# Reviewing a minibinder against a MarR-type helix-turn-helix protein

The target is an HTH marR-type domain-containing protein from Phycisphaerales, and the sequence used here may be just one domain of it.

Target sequence: MEAFDVQGEGSCSSGREACLGRHVYVLFHLLMRQCDSAAEEIGLTSSRWFLLCSIGGAESEPTIGQLSDEFMLSTQAVSQLVSAMEKEGLVTRHTKPGCGRSVYVRITDEGKRALSQTDAIATRIEGRLLAGLDAGEVDRIRDDLEKLIDNMSA

The site combines a loop near the target's N-terminus, a helical face bearing aromatic and charged side chains, and neighbouring loops and helices. The binder is a 91-residue helical miniprotein. All structures and binding outcomes described here are computed, not measured.

Starting design: DELVEKLAEKIFADDDTSLEGAIKKLNEIFEYVEKYGLSSEQINSLLNRLFERFDKDIQYELFYRVGLAAMRDPKYIKLYSVYSDVWHVNF

Predicted starting complex, target first:
Amino acid sequence: MEAFDVQGEGSCSSGREACLGRHVYVLFHLLMRQCDSAAEEIGLTSSRWFLLCSIGGAESEPTIGQLSDEFMLSTQAVSQLVSAMEKEGLVTRHTKPGCGRSVYVRITDEGKRALSQTDAIATRIEGRLLAGLDAGEVDRIRDDLEKLIDNMSA
Amino acid sequence: DELVEKLAEKIFADDDTSLEGAIKKLNEIFEYVEKYGLSSEQINSLLNRLFERFDKDIQYELFYRVGLAAMRDPKYIKLYSVYSDVWHVNF
Repeated sequence: MEAFDVQGEGSCSSGREACLGRHVYVLFHLLMRQCDSAAEEIGLTSSRWFLLCSIGGAESEPTIGQLSDEFMLSTQAVSQLVSAMEKEGLVTRHTKPGCGRSVYVRITDEGKRALSQTDAIATRIEGRLLAGLDAGEVDRIRDDLEKLIDNMSA
Repeated sequence: DELVEKLAEKIFADDDTSLEGAIKKLNEIFEYVEKYGLSSEQINSLLNRLFERFDKDIQYELFYRVGLAAMRDPKYIKLYSVYSDVWHVNF
């Protein structure tokens, strides 16, 4: 049984030729492969890169639970990632008095340095992603994607 | 976890490192998920062994394929979810 055949069905259950969901899925995987290949140039993986971006860019130190929700990964998976990144010196974990058992994650100076090295590769990948689109087209795509995300977030 | 060890011995008995071999092993894992009602922890263990056998390019390709299966049929969603966990932890 070839359950994992990539030969695509052109239609959804509605009988149309292609679903937007398939386009989004294909784009996600192409983008992730490029991000991961680029992250290797600076000694990271795409997962570590994106987690660092979230932790370093957060207004307050995020919890493991918040990161789990953001990345749609189990708390066990996020905890393992954070543990690995802590061993690599990129982040630290701590608890806060009076905040229950929540585990907060803080970026280190080495993590900030690693994150700053991602700017050039992020710009390169973004430029490739958006090639041939003007600023108005980019804004429209962003707005439409946000609407689609909102529709699926109920 | 004696069941996972027995299943792993069957799944990983050969040394096939090709994409075709990897797809076959992923199919076997899914069949066992259905047959035994494997927990997320048991699936995680089998998938980590899969990751140990196959290089990053094959791991990416399998991730893509399991997601397509889950989009077509919800019975693959559990396998996809655990695969995503394992993939992100390793990458």

In the starting model, binder helices 2, 4 and 5 enclose target F4. Helix 4 also runs along target Y25, H29, R33 and D36, while helix 5 and the tail reach the regions around target S47 and L73. Each mutant is made from the best design so far and compared with it. All substitutions are in the binder.

## D73→N

Engineered into the starting design, D73→N is predicted to tighten binding. The position lies in the loop between helices 4 and 5, where neither aspartate nor asparagine makes steady contact with the target.

Next door, binder R72 gains a salt bridge to target D5, while binder N27, R65 and Y76 lose nonpolar contacts with target F4, V6 and A3, respectively. Removing a negative charge may free R72 to pair with the target's acidic N-terminal stretch, though this is only an inference. N73 is carried forward.

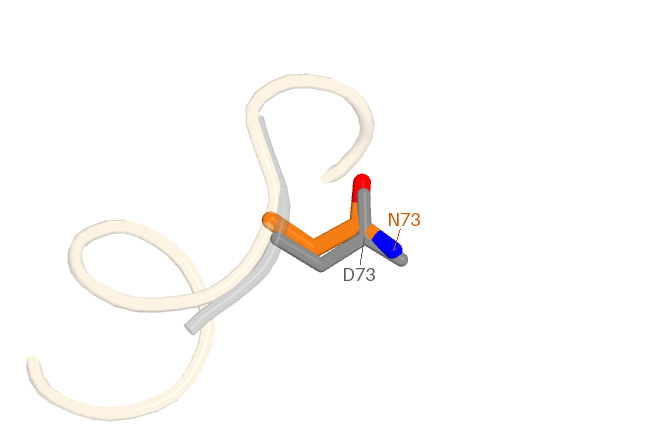
Binder D73→N, with the old side chain in gray and the new one in orange; target residues, blue in the close-ups, are too distant to be drawn here. Dashes in these pictures mark polar contacts in a single prediction; the text counts only contacts that most of the models share.

## I23→Q and D85→R

According to the prediction, the I23→Q, D85→R mutant binds far worse than the best design so far. It has no reliable bound structure, so only the original contacts can be read. Binder I23, in helix 2, just grazes target A3. Binder D85, in helix 5, hydrogen-bonds to both the backbone and side chain of target S74 and rests against A77.

A short carboxylate suits those hydrogen-bond donors, and a long, positive arginine is unlikely to replace it. Glutamine at 23 could also disturb the binder's own packing, so neither substitution can be blamed alone. Both are dropped.

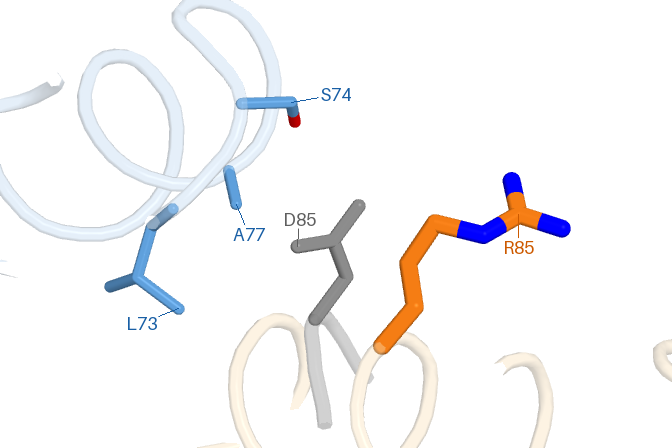
Binder D85→R beside target L73, S74 and A77.

## Y60→L and R72→F

With Y60→L and R72→F, interaction with the target is expected to be strongly disfavoured. Here too the model finds no dependable way to seat the binder. Both positions are in helix 4: Y60 lies against target R33 and hydrogen-bonds to D36, and R72 forms the salt bridge with target D5.

Leucine has neither tyrosine's flat ring nor its hydroxyl, and phenylalanine offers nothing to a carboxylate. Either change could matter, and the pair does not separate them. Neither is kept.

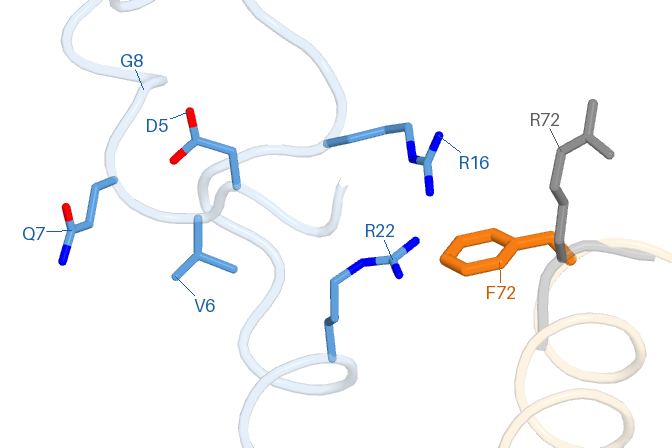
Binder R72→F with target D5, V6, Q7, G8, R16 and R22.

## L26→Y and R72→Q

The binder bearing L26→Y and R72→Q is predicted to perform like the best design so far. In helix 2, tyrosine touches target F4 just as leucine does. Glutamine at 72 gives up the salt bridge to target D5 and only brushes S11. Small shifts run along helix 4, where F63 picks up target F28 and M71 loses target G21.

The D5 salt bridge therefore looks dispensable, unless Y26 is compensating for it. That also cautions against crediting it for the predicted gain from D73→N. The design keeps L26 and R72.

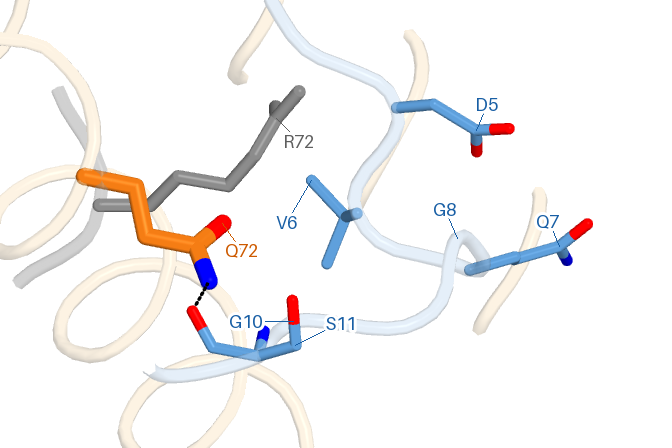
Binder R72→Q with target D5, V6, Q7, G8, G10 and S11.

## S84→W and N90→Y

Introduced together, S84→W and N90→Y tighten the predicted binding. Both sit in helix 5. Serine at 84 hardly reaches target L73, whereas tryptophan lies against F28 and L73 and hydrogen-bonds to the backbone of F71 and M72. Position 90 has no steady target contact before or after. Elsewhere, binder N27 regains target F4, and binder F91 adds a backbone hydrogen bond with target R48.

An indole suits this spot, since it can cover a hydrophobic patch while offering its NH to a backbone carbonyl. The contacts point to W84 as the likelier contributor, but no mutant isolates it. Both substitutions are carried forward.

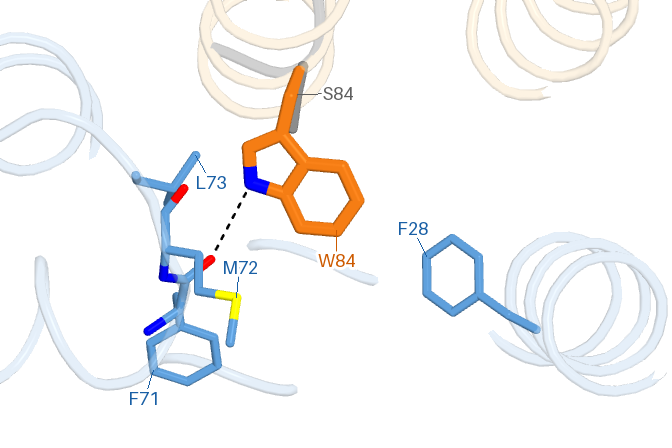
Binder S84→W among target F28, F71, M72 and L73.

## Y60→R

The prediction has the Y60→R mutant binding worse than the best design so far. Tyrosine here spreads across target M32, R33 and D36 and hydrogen-bonds to D36. Arginine forms a salt bridge with D36 but keeps its nonpolar contact only with R33. Farther away, binder H88 loses its contact with target S47, and F91 its hydrogen bond with target R48.

The new charge pair apparently does not repay the lost ring surface, and it places a positive group beside target R33. A preference for an aromatic ring would also fit the earlier mutant containing L60. Y60 stays.

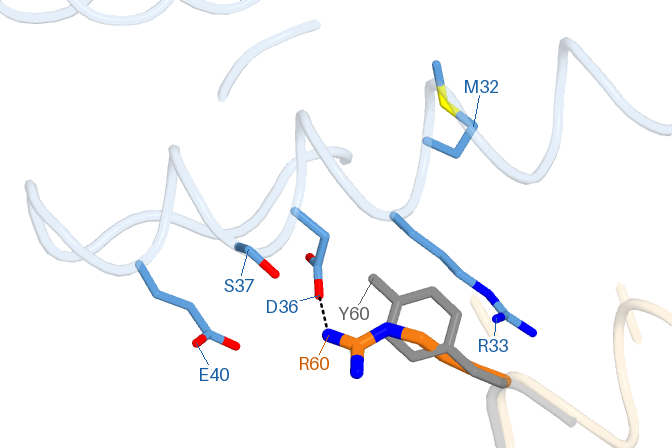
Binder Y60→R with target M32, R33, D36, S37 and E40.

## Y64→F

Under Y64→F, interaction with the target is expected to be essentially unaffected. In the middle of helix 4, either ring nestles against target Y25, V26 and H29, and the backbone hydrogen bond with Y25 persists.

The hydroxyl seems to add little, leaving the ring to do the work. With no predicted advantage to the change, Y64 is retained.

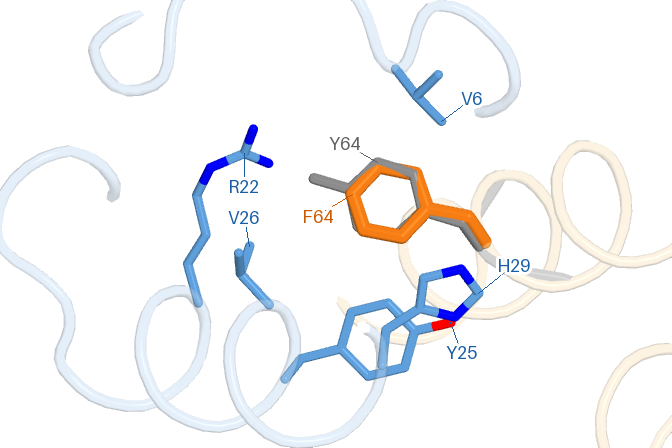
Binder Y64→F with target V6, R22, Y25, V26 and H29.

## R65→P

The binder bearing R65→P underperforms the best design so far in the prediction. At this stage arginine makes only glancing contact with target F4, and proline actually sits more closely against it. The contact lost is between binder Y60 and target D36.

Proline lacks the backbone NH that a helix needs, so it may distort helix 4, which carries much of the interface. A closer local contact would be poor compensation for that. R65 stays.

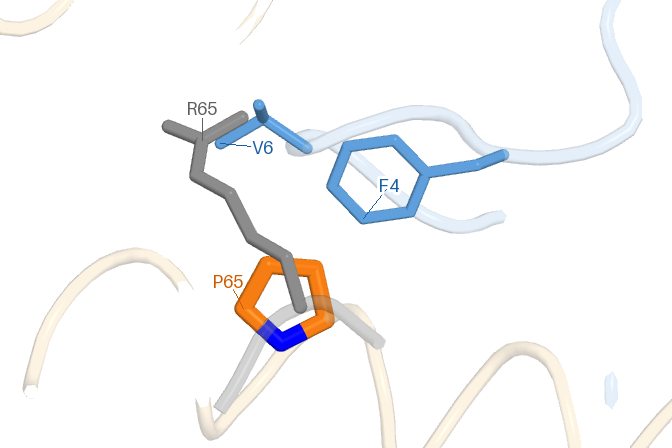
Binder R65→P beside target F4 and V6.

## T17→I and H88→N

Built into the best design so far, T17→I and H88→N preserve predicted binding. Position 17 is in a loop, and neither residue there steadily engages the target. In helix 5, asparagine at 88 keeps histidine's contacts with target S47 and L73 and adds a hydrogen bond to S47. Meanwhile, binder W84 loses its hydrogen bond to the backbone of target M72.

The gain and loss may offset each other, and position 88 appears to accept either polar side chain. Neither substitution is adopted.

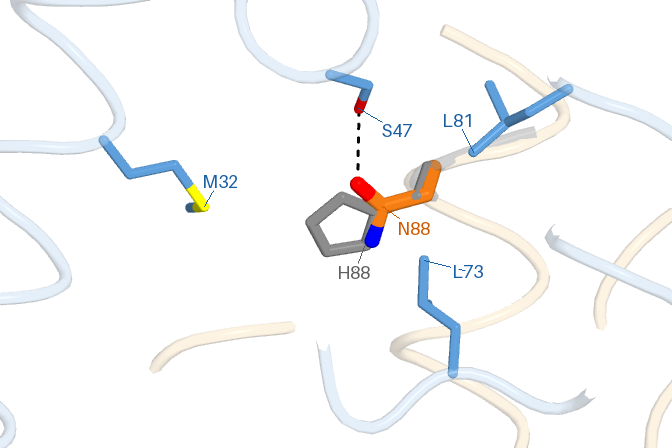
Binder H88→N with target M32, S47, L73 and L81.

## K56→Y and F91→Y

According to the prediction, the K56→Y, F91→Y mutant binds better than the best design so far. In helix 4, lysine's salt bridges to target D36 and E40 give way to a tyrosine that lies against D36 and hydrogen-bonds to it. At the C-terminus, F91's backbone hydrogen bonds with target T45 and R48 are replaced by main-chain pairing between Y91 and target S46 and S47.

Binder Y60 lets go of target D36 and picks up H29. Binder R65 settles against target F4 and hydrogen-bonds to its backbone, while binder M71 loses target G21. Tyrosine at 56 may serve D36 better than a flexible lysine, or the tail may sit more favourably; the credit cannot be divided. Both substitutions are carried forward.

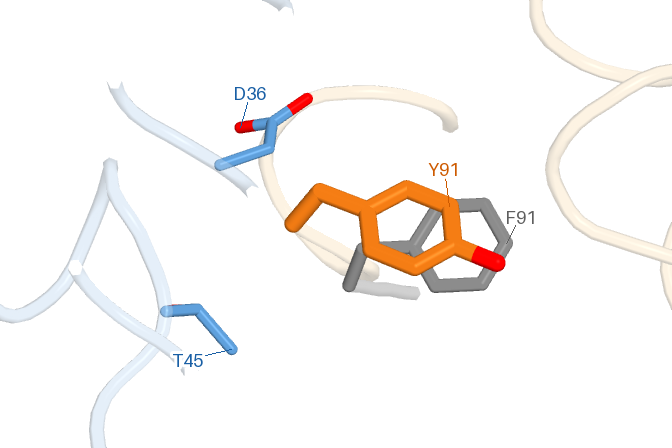
Binder F91→Y with target D36 and T45.

## Y90→F

With Y90→F, interaction with the target is predicted to remain about the same. Either ring, at the end of helix 5, only skims target T45. Binder Y91 adds a backbone hydrogen bond with target S46, while binder F30 loses target F4, and binder F63 and W87 lose target M32.

These shifts have no evident net effect, and the hydroxyl at this peripheral position seems unimportant. Y90 remains.

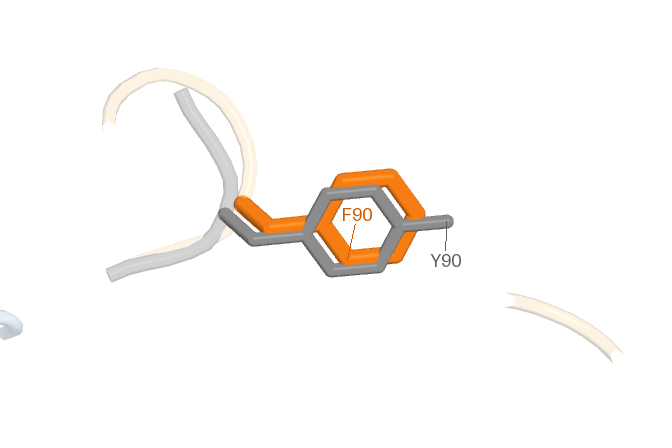
Binder Y90→F, with no target residue near enough to be drawn.

## Y56→L

The binder bearing Y56→L is predicted to fall far short of the best design so far. Tyrosine both touches and hydrogen-bonds to target D36, but leucine makes no steady target contact. The salt bridge from binder D57 to target R33 also disappears, as does the main-chain bond between binder Y91 and target S46.

Lysine and tyrosine can each reach D36 and donate a hydrogen bond, whereas leucine is shorter and entirely nonpolar. The position probably needs that reach and a polar tip, particularly now that Y60 no longer engages D36. Y56 is kept.

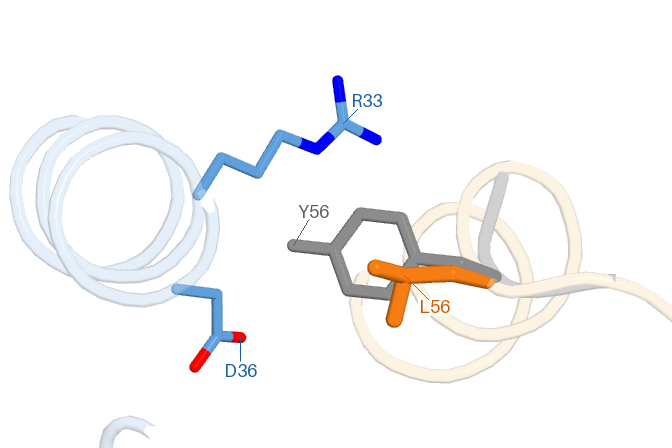
Binder Y56→L beside target R33 and D36.

## F63→T and Y64→W

Engineered into helix 4, F63→T and Y64→W greatly loosen predicted binding. Phenylalanine at 63 spans target H29 and M32. Threonine keeps H29 and gains a backbone hydrogen bond with Y25, but misses M32. Tryptophan at 64 retains tyrosine's contacts with target Y25, V26 and H29. Around target F4, binder F30 loses contact and R65 loses its hydrogen bond.

The contacts alone do not explain so large a drop, since Y90→F sheds some of the same ones harmlessly. A small, β-branched threonine may leave a gap or weaken the helix, or the bulky indole may shift the binder. Both substitutions are discarded.

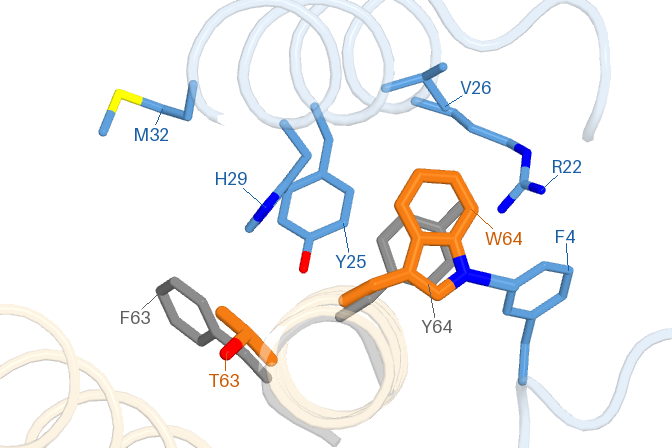
Binder F63→T and Y64→W with target F4, R22, Y25, V26, H29 and M32.

## L79→N

By the prediction, the L79→N mutant binds far worse than the best design so far. No trustworthy complex emerges. Binder L79, in helix 5, forms part of the pocket around target F4, along with residues from helices 2 and 4.

Asparagine is similar in size but brings a polar amide into a hydrophobic setting. It likely spoils the pocket, the packing between the binder's helices, or both. L79 stays.

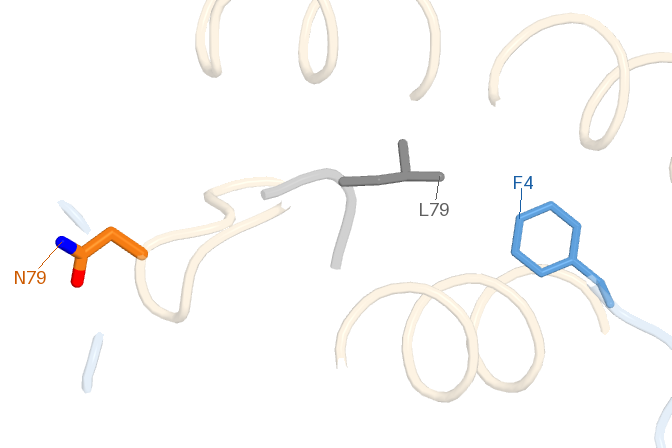
Binder L79→N beside target F4, with the mutant laid onto the earlier design's pose.

## Y64→H

Under Y64→H, interaction with the target is expected to be disfavoured. Histidine keeps the contact and backbone hydrogen bond with target Y25 and adds a side-chain hydrogen bond to it, but no longer reaches V26 or H29.

Since phenylalanine is tolerated here, the position seems to value a broad, nonpolar ring more than an extra hydrogen bond. Tryptophan, tried only alongside F63→T, leaves open whether a larger ring could fit. Y64 is retained.

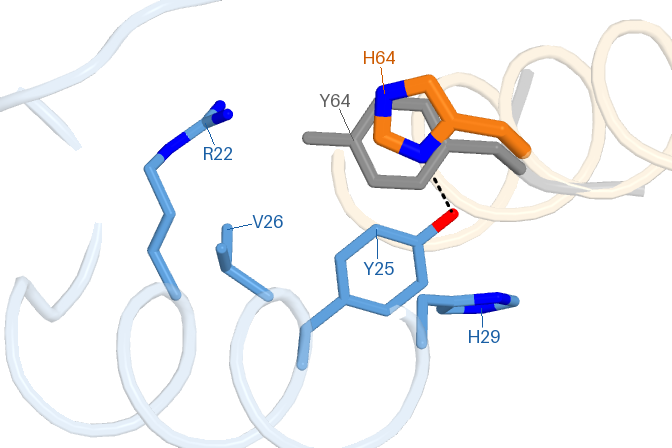
Binder Y64→H with target R22, Y25, V26 and H29.

## What the target wants from a binder

The best design overall carries K56→Y, D73→N, S84→W, N90→Y and F91→Y. It is predicted to bind far better than the starting design, and its interface is modelled with confidence.

Final design: DELVEKLAEKIFADDDTSLEGAIKKLNEIFEYVEKYGLSSEQINSLLNRLFERFDYDIQYELFYRVGLAAMRNPKYIKLYSVYWDVWHVYY

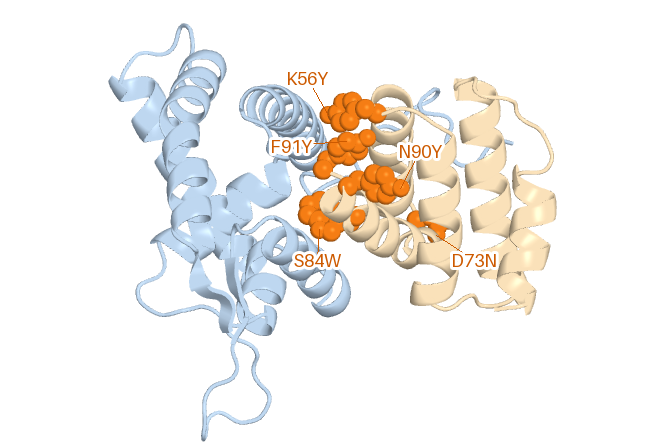
The whole final complex, with the target in pale blue, the binder in pale orange and the side chains that differ from the start as orange spheres.

The predictions favour a largely hydrophobic pocket for target F4, lined by binder L26, N27, F30, R65, V66, A69, Y76 and L79, with a nonpolar side chain at 79. Along the target helix from Y25 to D36, they favour aromatic rings on helix 4: tyrosine at 60, tyrosine or phenylalanine at 64, and probably phenylalanine at 63. Position 56 does best with a long hydrogen-bond donor for target D36, and tyrosine is the one in the best design.

On helix 5, the favoured arrangement has tryptophan at 84 against target F28 and L73, and aspartate at 85 bonded to target S74, with the binder's tail pairing with the backbone of target S46 and S47. These assignments are less certain because those positions were only changed in pairs. Asparagine is preferred to aspartate at 73, and positions 17, 26, 72, 88 and 90 appear to allow some variation.

The predictions argue against a polar residue at 79, leucine at 56 and proline within helix 4. They also disfavour giving up ring surface at 60 or 64 in exchange for a salt bridge or hydrogen bond.